An antibody Fv against the BRCT domain of human microcephalin

We begin with an antibody Fv that meets the BRCT domain of human microcephalin through its VH loops and the first loop of VL.

The target: MAAPILKDVVAYVEVWSSNGTENYSKTFTTQLVDMGAKVSKTFNKQVTHVIFKDGYQSTWDKAQKRGVKLVSVLWVEKCRTAGAHIDESLFPA

The starting design: VH: EVQLVQSGAEVKKPGESLKISCKGSGYSFPKNYIGWVRQMPGKGLEWMGIIDPHESDTRYSPSFQGQVTISADKSITTAYLQWSSLKASDTAMYYCARTNPSYGQNVFDLWGQGTLVTVSS VL: DIVMTQTPLSSPVTLGQPASISCRSSQSLLYQYGKNALSWLQQRPGQPPRLLIYEASNRFSGVPDRFSGSGAGTDFTLKISRVEAEDVGVYYCMQSLQEPLTFGGGTKVEIK

Predicted complex (target, then binder):
Amino acid sequence: MAAPILKDVVAYVEVWSSNGTENYSKTFTTQLVDMGAKVSKTFNKQVTHVIFKDGYQSTWDKAQKRGVKLVSVLWVEKCRTAGAHIDESLFPA
Amino acid sequence: EVQLVQSGAEVKKPGESLKISCKGSGYSFPKNYIGWVRQMPGKGLEWMGIIDPHESDTRYSPSFQGQVTISADKSITTAYLQWSSLKASDTAMYYCARTNPSYGQNVFDLWGQGTLVTVSS
Amino acid sequence: DIVMTQTPLSSPVTLGQPASISCRSSQSLLYQYGKNALSWLQQRPGQPPRLLIYEASNRFSGVPDRFSGSGAGTDFTLKISRVEAEDVGVYYCMQSLQEPLTFGGGTKVEIK
Repeated sequence: MAAPILKDVVAYVEVWSSNGTENYSKTFTTQLVDMGAKVSKTFNKQVTHVIFKDGYQSTWDKAQKRGVKLVSVLWVEKCRTAGAHIDESLFPA
Repeated sequence: EVQLVQSGAEVKKPGESLKISCKGSGYSFPKNYIGWVRQMPGKGLEWMGIIDPHESDTRYSPSFQGQVTISADKSITTAYLQWSSLKASDTAMYYCARTNPSYGQNVFDLWGQGTLVTVSS
Repeated sequence: DIVMTQTPLSSPVTLGQPASISCRSSQSLLYQYGKNALSWLQQRPGQPPRLLIYEASNRFSGVPDRFSGSGAGTDFTLKISRVEAEDVGVYYCMQSLQEPLTFGGGTKVEIK
């Protein structure tokens, strides 16, 4: 059983391949849920974190304006490998 | 190839209308904003405004609000800049550029070749 | 609006010598996670602008390593360690922290 190291996280995931042909959001959703995060299908007011790679500029802007934590996919990986909630400022999107 | 290709040079008279285009190709056009930048002869760069093709949201620099219309048609991956009534002072080079959030907030990573607009009587 | 001030206006340089361009903003360009919303653009004669540096210090793809950016907050510098003939042109800083997006007045780099 994975430790609930992200139990207070409500994530919105927008992760695409660089050429825009593949959506990797489901892969990161699984990892986040395994660490105890909730993953929202919409960018609503409960979202605390946006996991972002090659997504929409409008998502970026909304996250920035609301002060939502905008993090790279590497933040998810570092949380997973460390078994701990890593400081978001170390892995910005 | 990822590129923005602009429509050709224009020679117009004061009072005429004009719509110039910027076609994006090789990338997912709605994901990025398209901005328009004016460069008057021998002068620097001026941001005119920006459009989000995904949400159809358009924003203008205060200096250009009401002077031009920015629009996009995402079905043909094209953004537009248009004037209803040109002035001689509109003589300039006009560039389109896309933003890319991979490089940070509102960073223009790709520029069109420019469209020279000459307005003279 | 955020005012961007570039110096010098013109930088004549002997081939192979360094060039340094300063850009100051009227307010801090810091945003999330200590990043700076500051870009450097190069415009060669007769060409559109192109991105050289993003977020104050990161070189864009294909930009030679003789170009470097530094600074934070309100004070930024672009350096060319050894100017080559192809570096002739006008260099602009641009802030993208808030709309309207604004540019510095430009610095013309030329060979003397």

Numbering runs sequentially along each chain. Binder residues are marked VH or VL, and unmarked residues are the target's. In CDR-H1, VH Lys31 lies against Trp16 and Tyr56, while VH Tyr33 hydrogen-bonds to Asp61. CDR-H2 reaches Tyr56 and Lys62, CDR-H3 covers the helical Gln57 and Trp60, and CDR-L1 meets Gln64 and the target's C-terminal end. All structures and outcomes here come from computation rather than experiment.

1. Our first round mutates CDR-H3: VH asparagine 100 to lysine, serine 102 to threonine and tyrosine 103 to tryptophan. Status: predicted affinity improves, and we keep all three. VH Tyr103 has no stable partner, but the tryptophan nestles against Trp60, Gln64, Leu70 and Pro92 and hydrogen-bonds to the Ala93 backbone. VH Lys100 forms a salt bridge with Asp54 as VH 102 loses its hydrogen bond there. The broad ring plausibly suits this largely nonpolar patch, though we cannot separate the mutations.

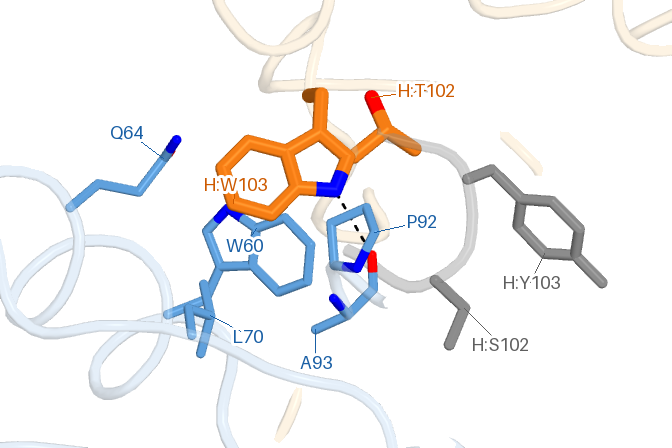
VH tyrosine 103 to tryptophan and serine 102 to threonine, old side chains gray and new orange, with target Trp60, Gln64, Leu70 and Pro92 in blue. Only one of the repeated predictions is pictured each time, with dashes for its possible hydrogen bonds; the text goes by what most predictions agree on, which may be fewer bonds.

2. Next come VH lysine 100 to arginine, proline 101 to methionine and tryptophan 103 to tyrosine. Think of these as a downgrade to predicted binding. The Asp54 salt bridge disappears, the methionine shifts from Trp60 toward Gly55 and Tyr56, and the smaller ring misses Gln64 and Leu70. Any of these could contribute.

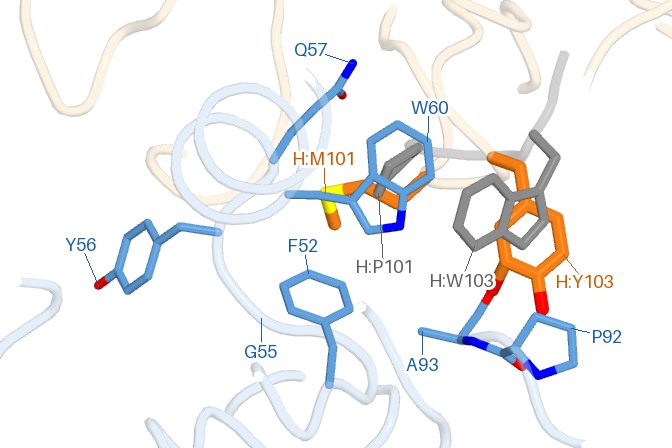
VH tryptophan 103 to tyrosine and proline 101 to methionine, with target Tyr56, Trp60 and Pro92.

3. With VH tyrosine 27 to threonine, in CDR-H1, the modelled interaction is essentially unaffected. Either residue only grazes Asn19, so the ring seems dispensable.

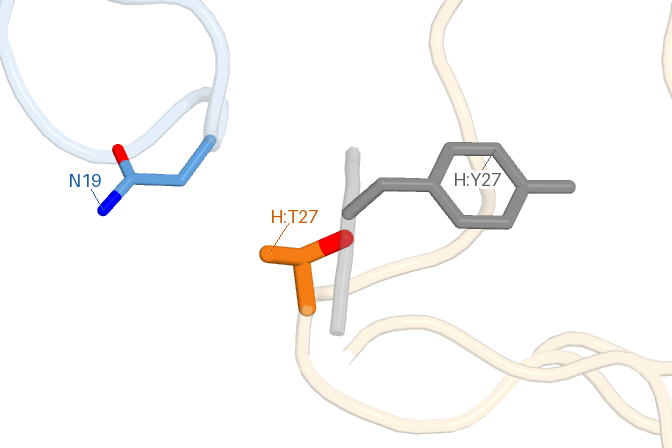
VH tyrosine 27 to threonine, with target Asn19.

4. Now we take VH lysine 31 to histidine, glutamate 55 to tyrosine and tryptophan 103 to serine. Predicted affinity falls below the best design so far. The histidine preserves the lysine's contacts, but VH 55 trades its Lys62 salt bridge for contact with Ser58, and the small serine hardly reaches Trp60. Those losses are the likelier causes.

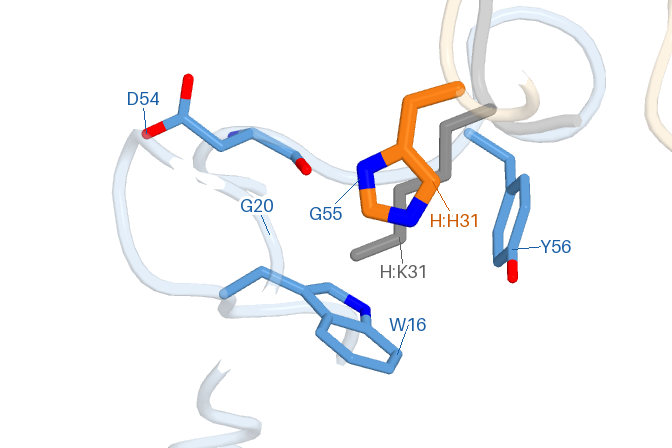
VH lysine 31 to histidine, with target Trp16, Asp54 and Tyr56.

5. Consider VH asparagine 32 to arginine and valine 107 to leucine, with VL tyrosine 31 to histidine and glutamine 32 to isoleucine. Call this a slight upgrade to predicted binding; all four carry forward. Neither VH position engages the target firmly, and both VL positions lose hydrogen bonds to Gln64. Meanwhile, VL Tyr33 moves onto Gln64 and the VH Thr102 backbone bonds to Trp60. These exchanges do not clearly explain the gain.

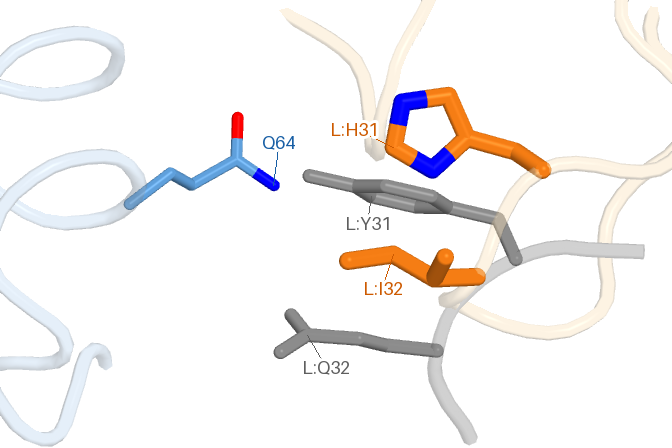
VL tyrosine 31 to histidine and glutamine 32 to isoleucine, with target Gln64.

6. When we change VH lysine 100 to asparagine, threonine 102 to serine, tryptophan 103 to tyrosine and leucine 107 to valine, the computed interaction suffers. The serine regains Asp54, but the tyrosine finds no lasting contact. VH Lys100 already lacks its salt bridge in the best design so far, so suspicion falls on the uncovered nonpolar patch.

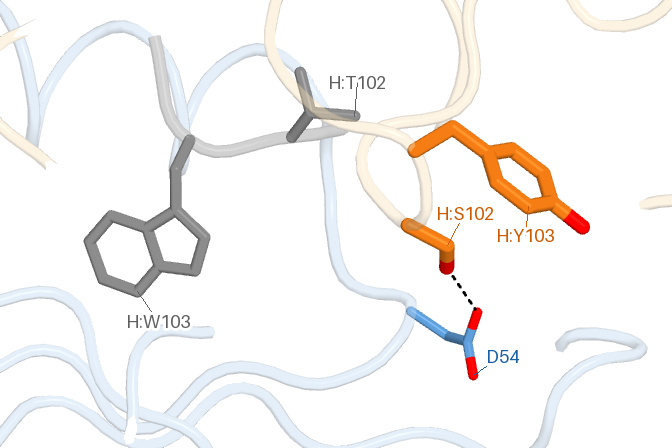
VH tryptophan 103 to tyrosine and threonine 102 to serine, with target Asp54.

7. This round combines VH lysine 31 to tyrosine, histidine 54 to tyrosine and threonine 102 to valine with VL tyrosine 33 to histidine. Status: predicted affinity drops sharply. VH Lys31 and VH His54 both rest against Tyr56, where larger rings might cause crowding. However, the variant cannot be placed reliably, so its contacts offer no explanation.

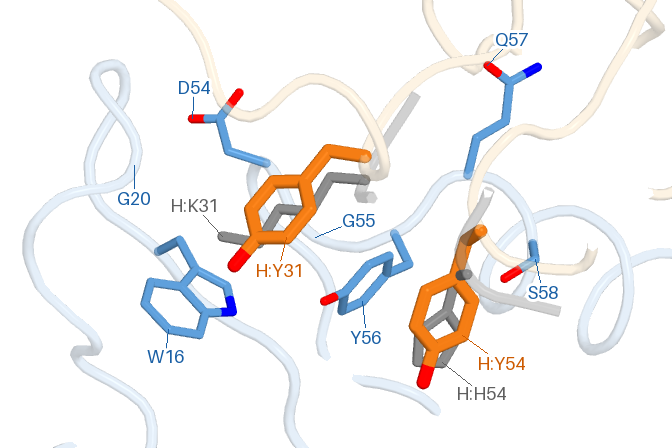
VH lysine 31 to tyrosine and histidine 54 to tyrosine, with target Trp16, Tyr56 and Gln57.

8. Think of VH tryptophan 103 to tyrosine, alone, as roughly neutral for predicted binding. The tyrosine keeps only Trp60, but new hydrogen bonds, from VH Glu55 to Ser58 and from the VH Gly104 backbone to Gln64, may compensate. The tryptophan stays.

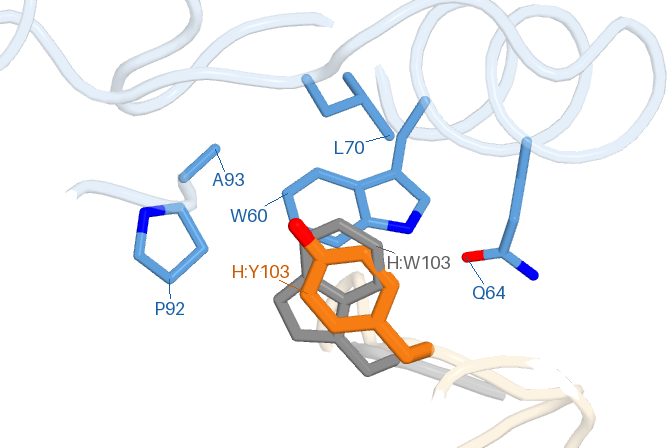
VH tryptophan 103 to tyrosine, with target Trp60, Leu70 and Pro92.

9. With VL tyrosine 33 to alanine, the modelled interaction hardly changes. The alanine loses Gln64, but VL His31 picks it up, suggesting that these neighbours can stand in for each other.

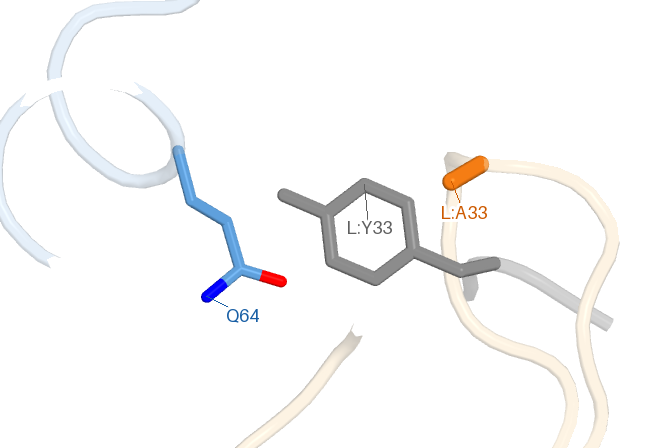
VL tyrosine 33 to alanine, with target Gln64.

10. Next are VH proline 30 to alanine, threonine 99 to isoleucine, lysine 100 to arginine and tryptophan 103 to glycine. Predicted affinity is greatly diminished. Isoleucine lacks the hydroxyl that bonds to Gln57, and glycine has no side chain to cover Trp60, Leu70 and Pro92. The other two positions remain marginal contacts, so these losses probably matter most.

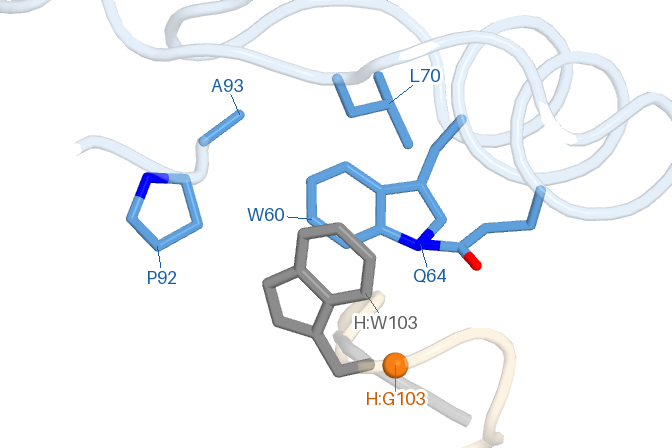
VH tryptophan 103 to glycine, with target Trp60, Leu70 and Pro92.

11. Regard VH threonine 102 to serine as neutral for expected binding. Both bond to Trp60 through their backbone, which presumably makes the methyl group unnecessary.

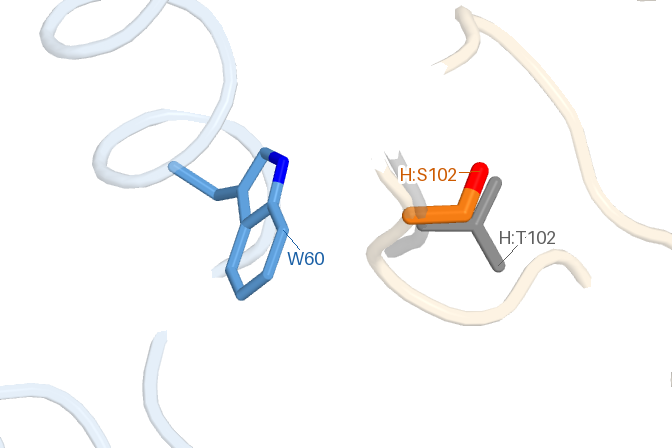
VH threonine 102 to serine, with target Trp60.

12. With VH glutamine 105 to glycine, the predicted interaction benefits, and we keep the mutation. Neither residue holds a stable target contact, and VH Thr102 loses its bond to Trp60, so the contacts do not explain this. Glycine may let CDR-H3 bend more comfortably.

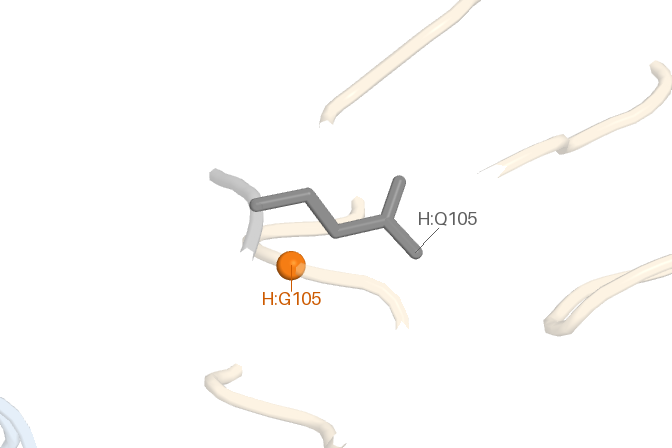
VH glutamine 105 to glycine, with no target residue near enough to draw.

13. Status of VH proline 30 to alanine: predicted affinity is about the same. Both only brush Tyr56, and proline's rigidity appears unnecessary here.

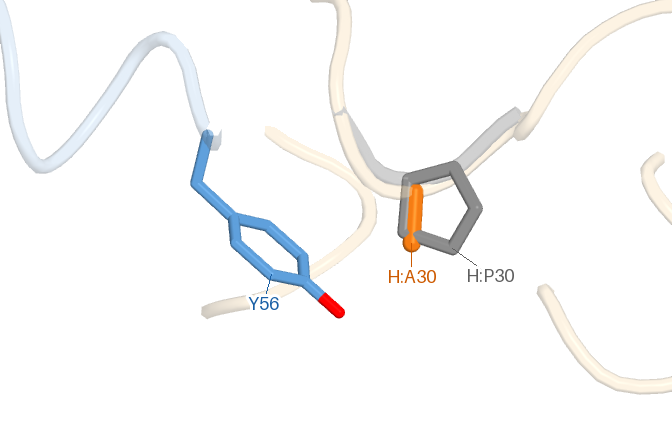
VH proline 30 to alanine, with target Tyr56.

14. Take VH histidine 54 to valine and threonine 99 to tyrosine, with VL tyrosine 33 to isoleucine. Together they are a downgrade to computed binding. The valine still meets Tyr56, but VH 99 loses its Gln57 hydrogen bond, VL 33 leaves Ser89 and Pro92, and the Lys62 salt bridge breaks. Since VL 33 tolerates alanine in round 9, the polar losses look more important.

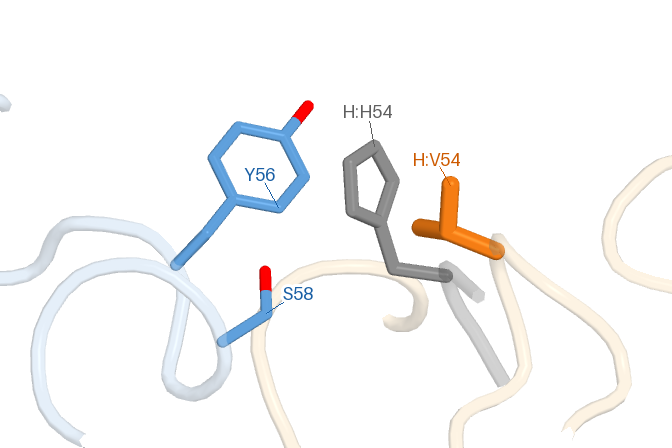
VH histidine 54 to valine, with target Tyr56 and Ser58.

15. We revisit VH tryptophan 103 to tyrosine, now alongside VH Gly105, and the modelled interaction suffers. The tyrosine still reaches Trp60, Leu70 and Pro92 and even adds hydrogen bonds, but no longer lies against Gln64. Given round 8, tryptophan's advantage seems to depend on the surrounding loop.

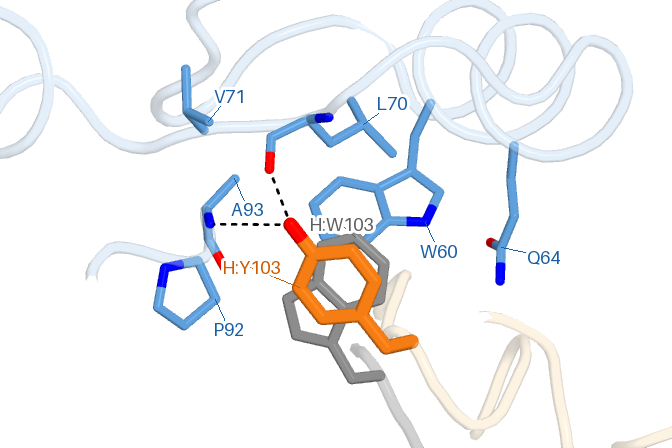
VH tryptophan 103 to tyrosine, with target Trp60, Gln64, Leu70 and Ala93.

16. Now come VH proline 30 to methionine and threonine 102 to valine, with VL tyrosine 33 to histidine. Predicted affinity holds about level. Both VH positions stay peripheral, while the histidine exchanges Ser89 and Pro92 for Gln64. The latter two mutations also appear in round 7, which hints that the trouble there lies at VH 31 or VH 54.

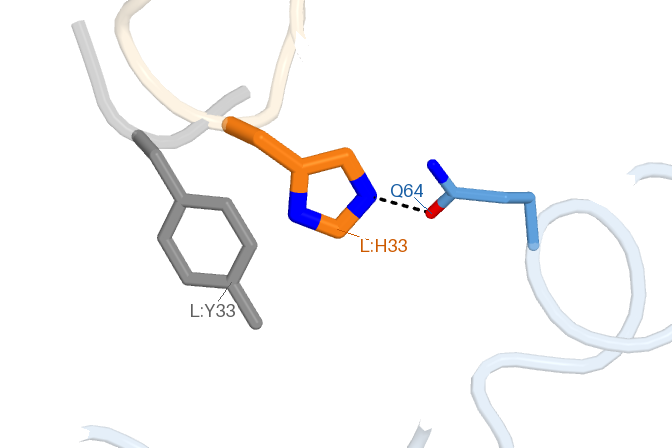
VL tyrosine 33 to histidine, with target Gln64.

17. Think of VH lysine 100 to glycine, threonine 102 to serine and tryptophan 103 to tyrosine as a step down in predicted binding. The glycine backbone bonds to Gln57, but VH Asn106 lets go of it, and the tyrosine touches only Trp60. Reduced coverage of the patch is a plausible cause.

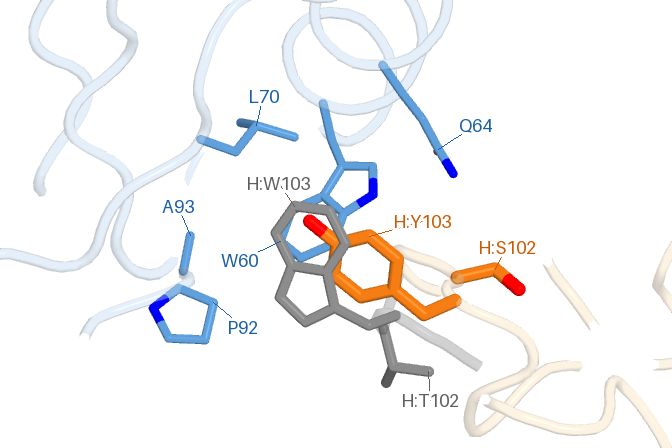
VH tryptophan 103 to tyrosine and threonine 102 to serine, with target Trp60, Gln64 and Leu70.

18. With VH lysine 100 to asparagine, threonine 102 to serine and tryptophan 103 to tyrosine, plus VL histidine 31 to tyrosine, the computed interaction weakens. VH Tyr103 disengages and VH Asn106 loses Gln57. VL Tyr31 settles against Trp60 and Gln64, and VH Arg32 pairs with Asp54, apparently without making up the difference.

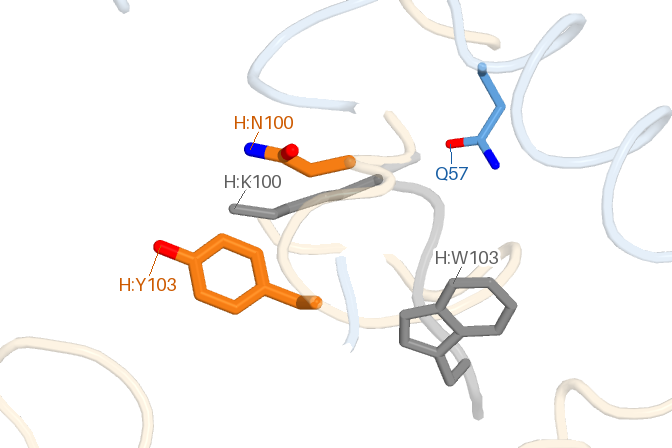
VH tryptophan 103 to tyrosine and lysine 100 to asparagine, with target Gln57.

The best design overall comes from round 12 and carries the mutations of rounds 1, 5 and 12. It is predicted to bind far better than the start, with a confidently modelled interface.

Its sequence: VH: EVQLVQSGAEVKKPGESLKISCKGSGYSFPKRYIGWVRQMPGKGLEWMGIIDPHESDTRYSPSFQGQVTISADKSITTAYLQWSSLKASDTAMYYCARTKPTWGGNLFDLWGQGTLVTVSS VL: DIVMTQTPLSSPVTLGQPASISCRSSQSLLHIYGKNALSWLQQRPGQPPRLLIYEASNRFSGVPDRFSGSGAGTDFTLKISRVEAEDVGVYYCMQSLQEPLTFGGGTKVEIK

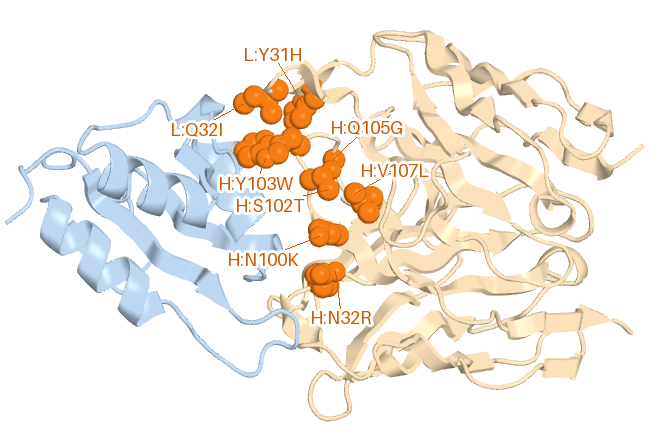
The final complex, target pale blue and binder pale orange, with side chains that differ from the start as orange spheres.

So what does this target want? The predictions favor a large aromatic at VH 103, preferably tryptophan, spanning Trp60, Gln64, Leu70 and Pro92, with glycine nearby at VH 105. Along the target helix, the favored design keeps small polar partners for Gln57 in VH Thr99 and VH Asn106, a compact VH Pro101 against Trp60, VH Tyr33 bonding to Asp61, and an acidic VH Glu55 opposite Lys62. VH Lys31 and VH His54 cover Tyr56. None of these supporting residues is tested alone, so their importance is inferred.

VH 27, VH 30, VH 102 and VL 33 appear more forgiving. The predictions argue against combinations that shrink VH 103 to serine or glycine, put bulk at VH 99, remove the charge at VH 55, or place tyrosines at both VH 31 and VH 54.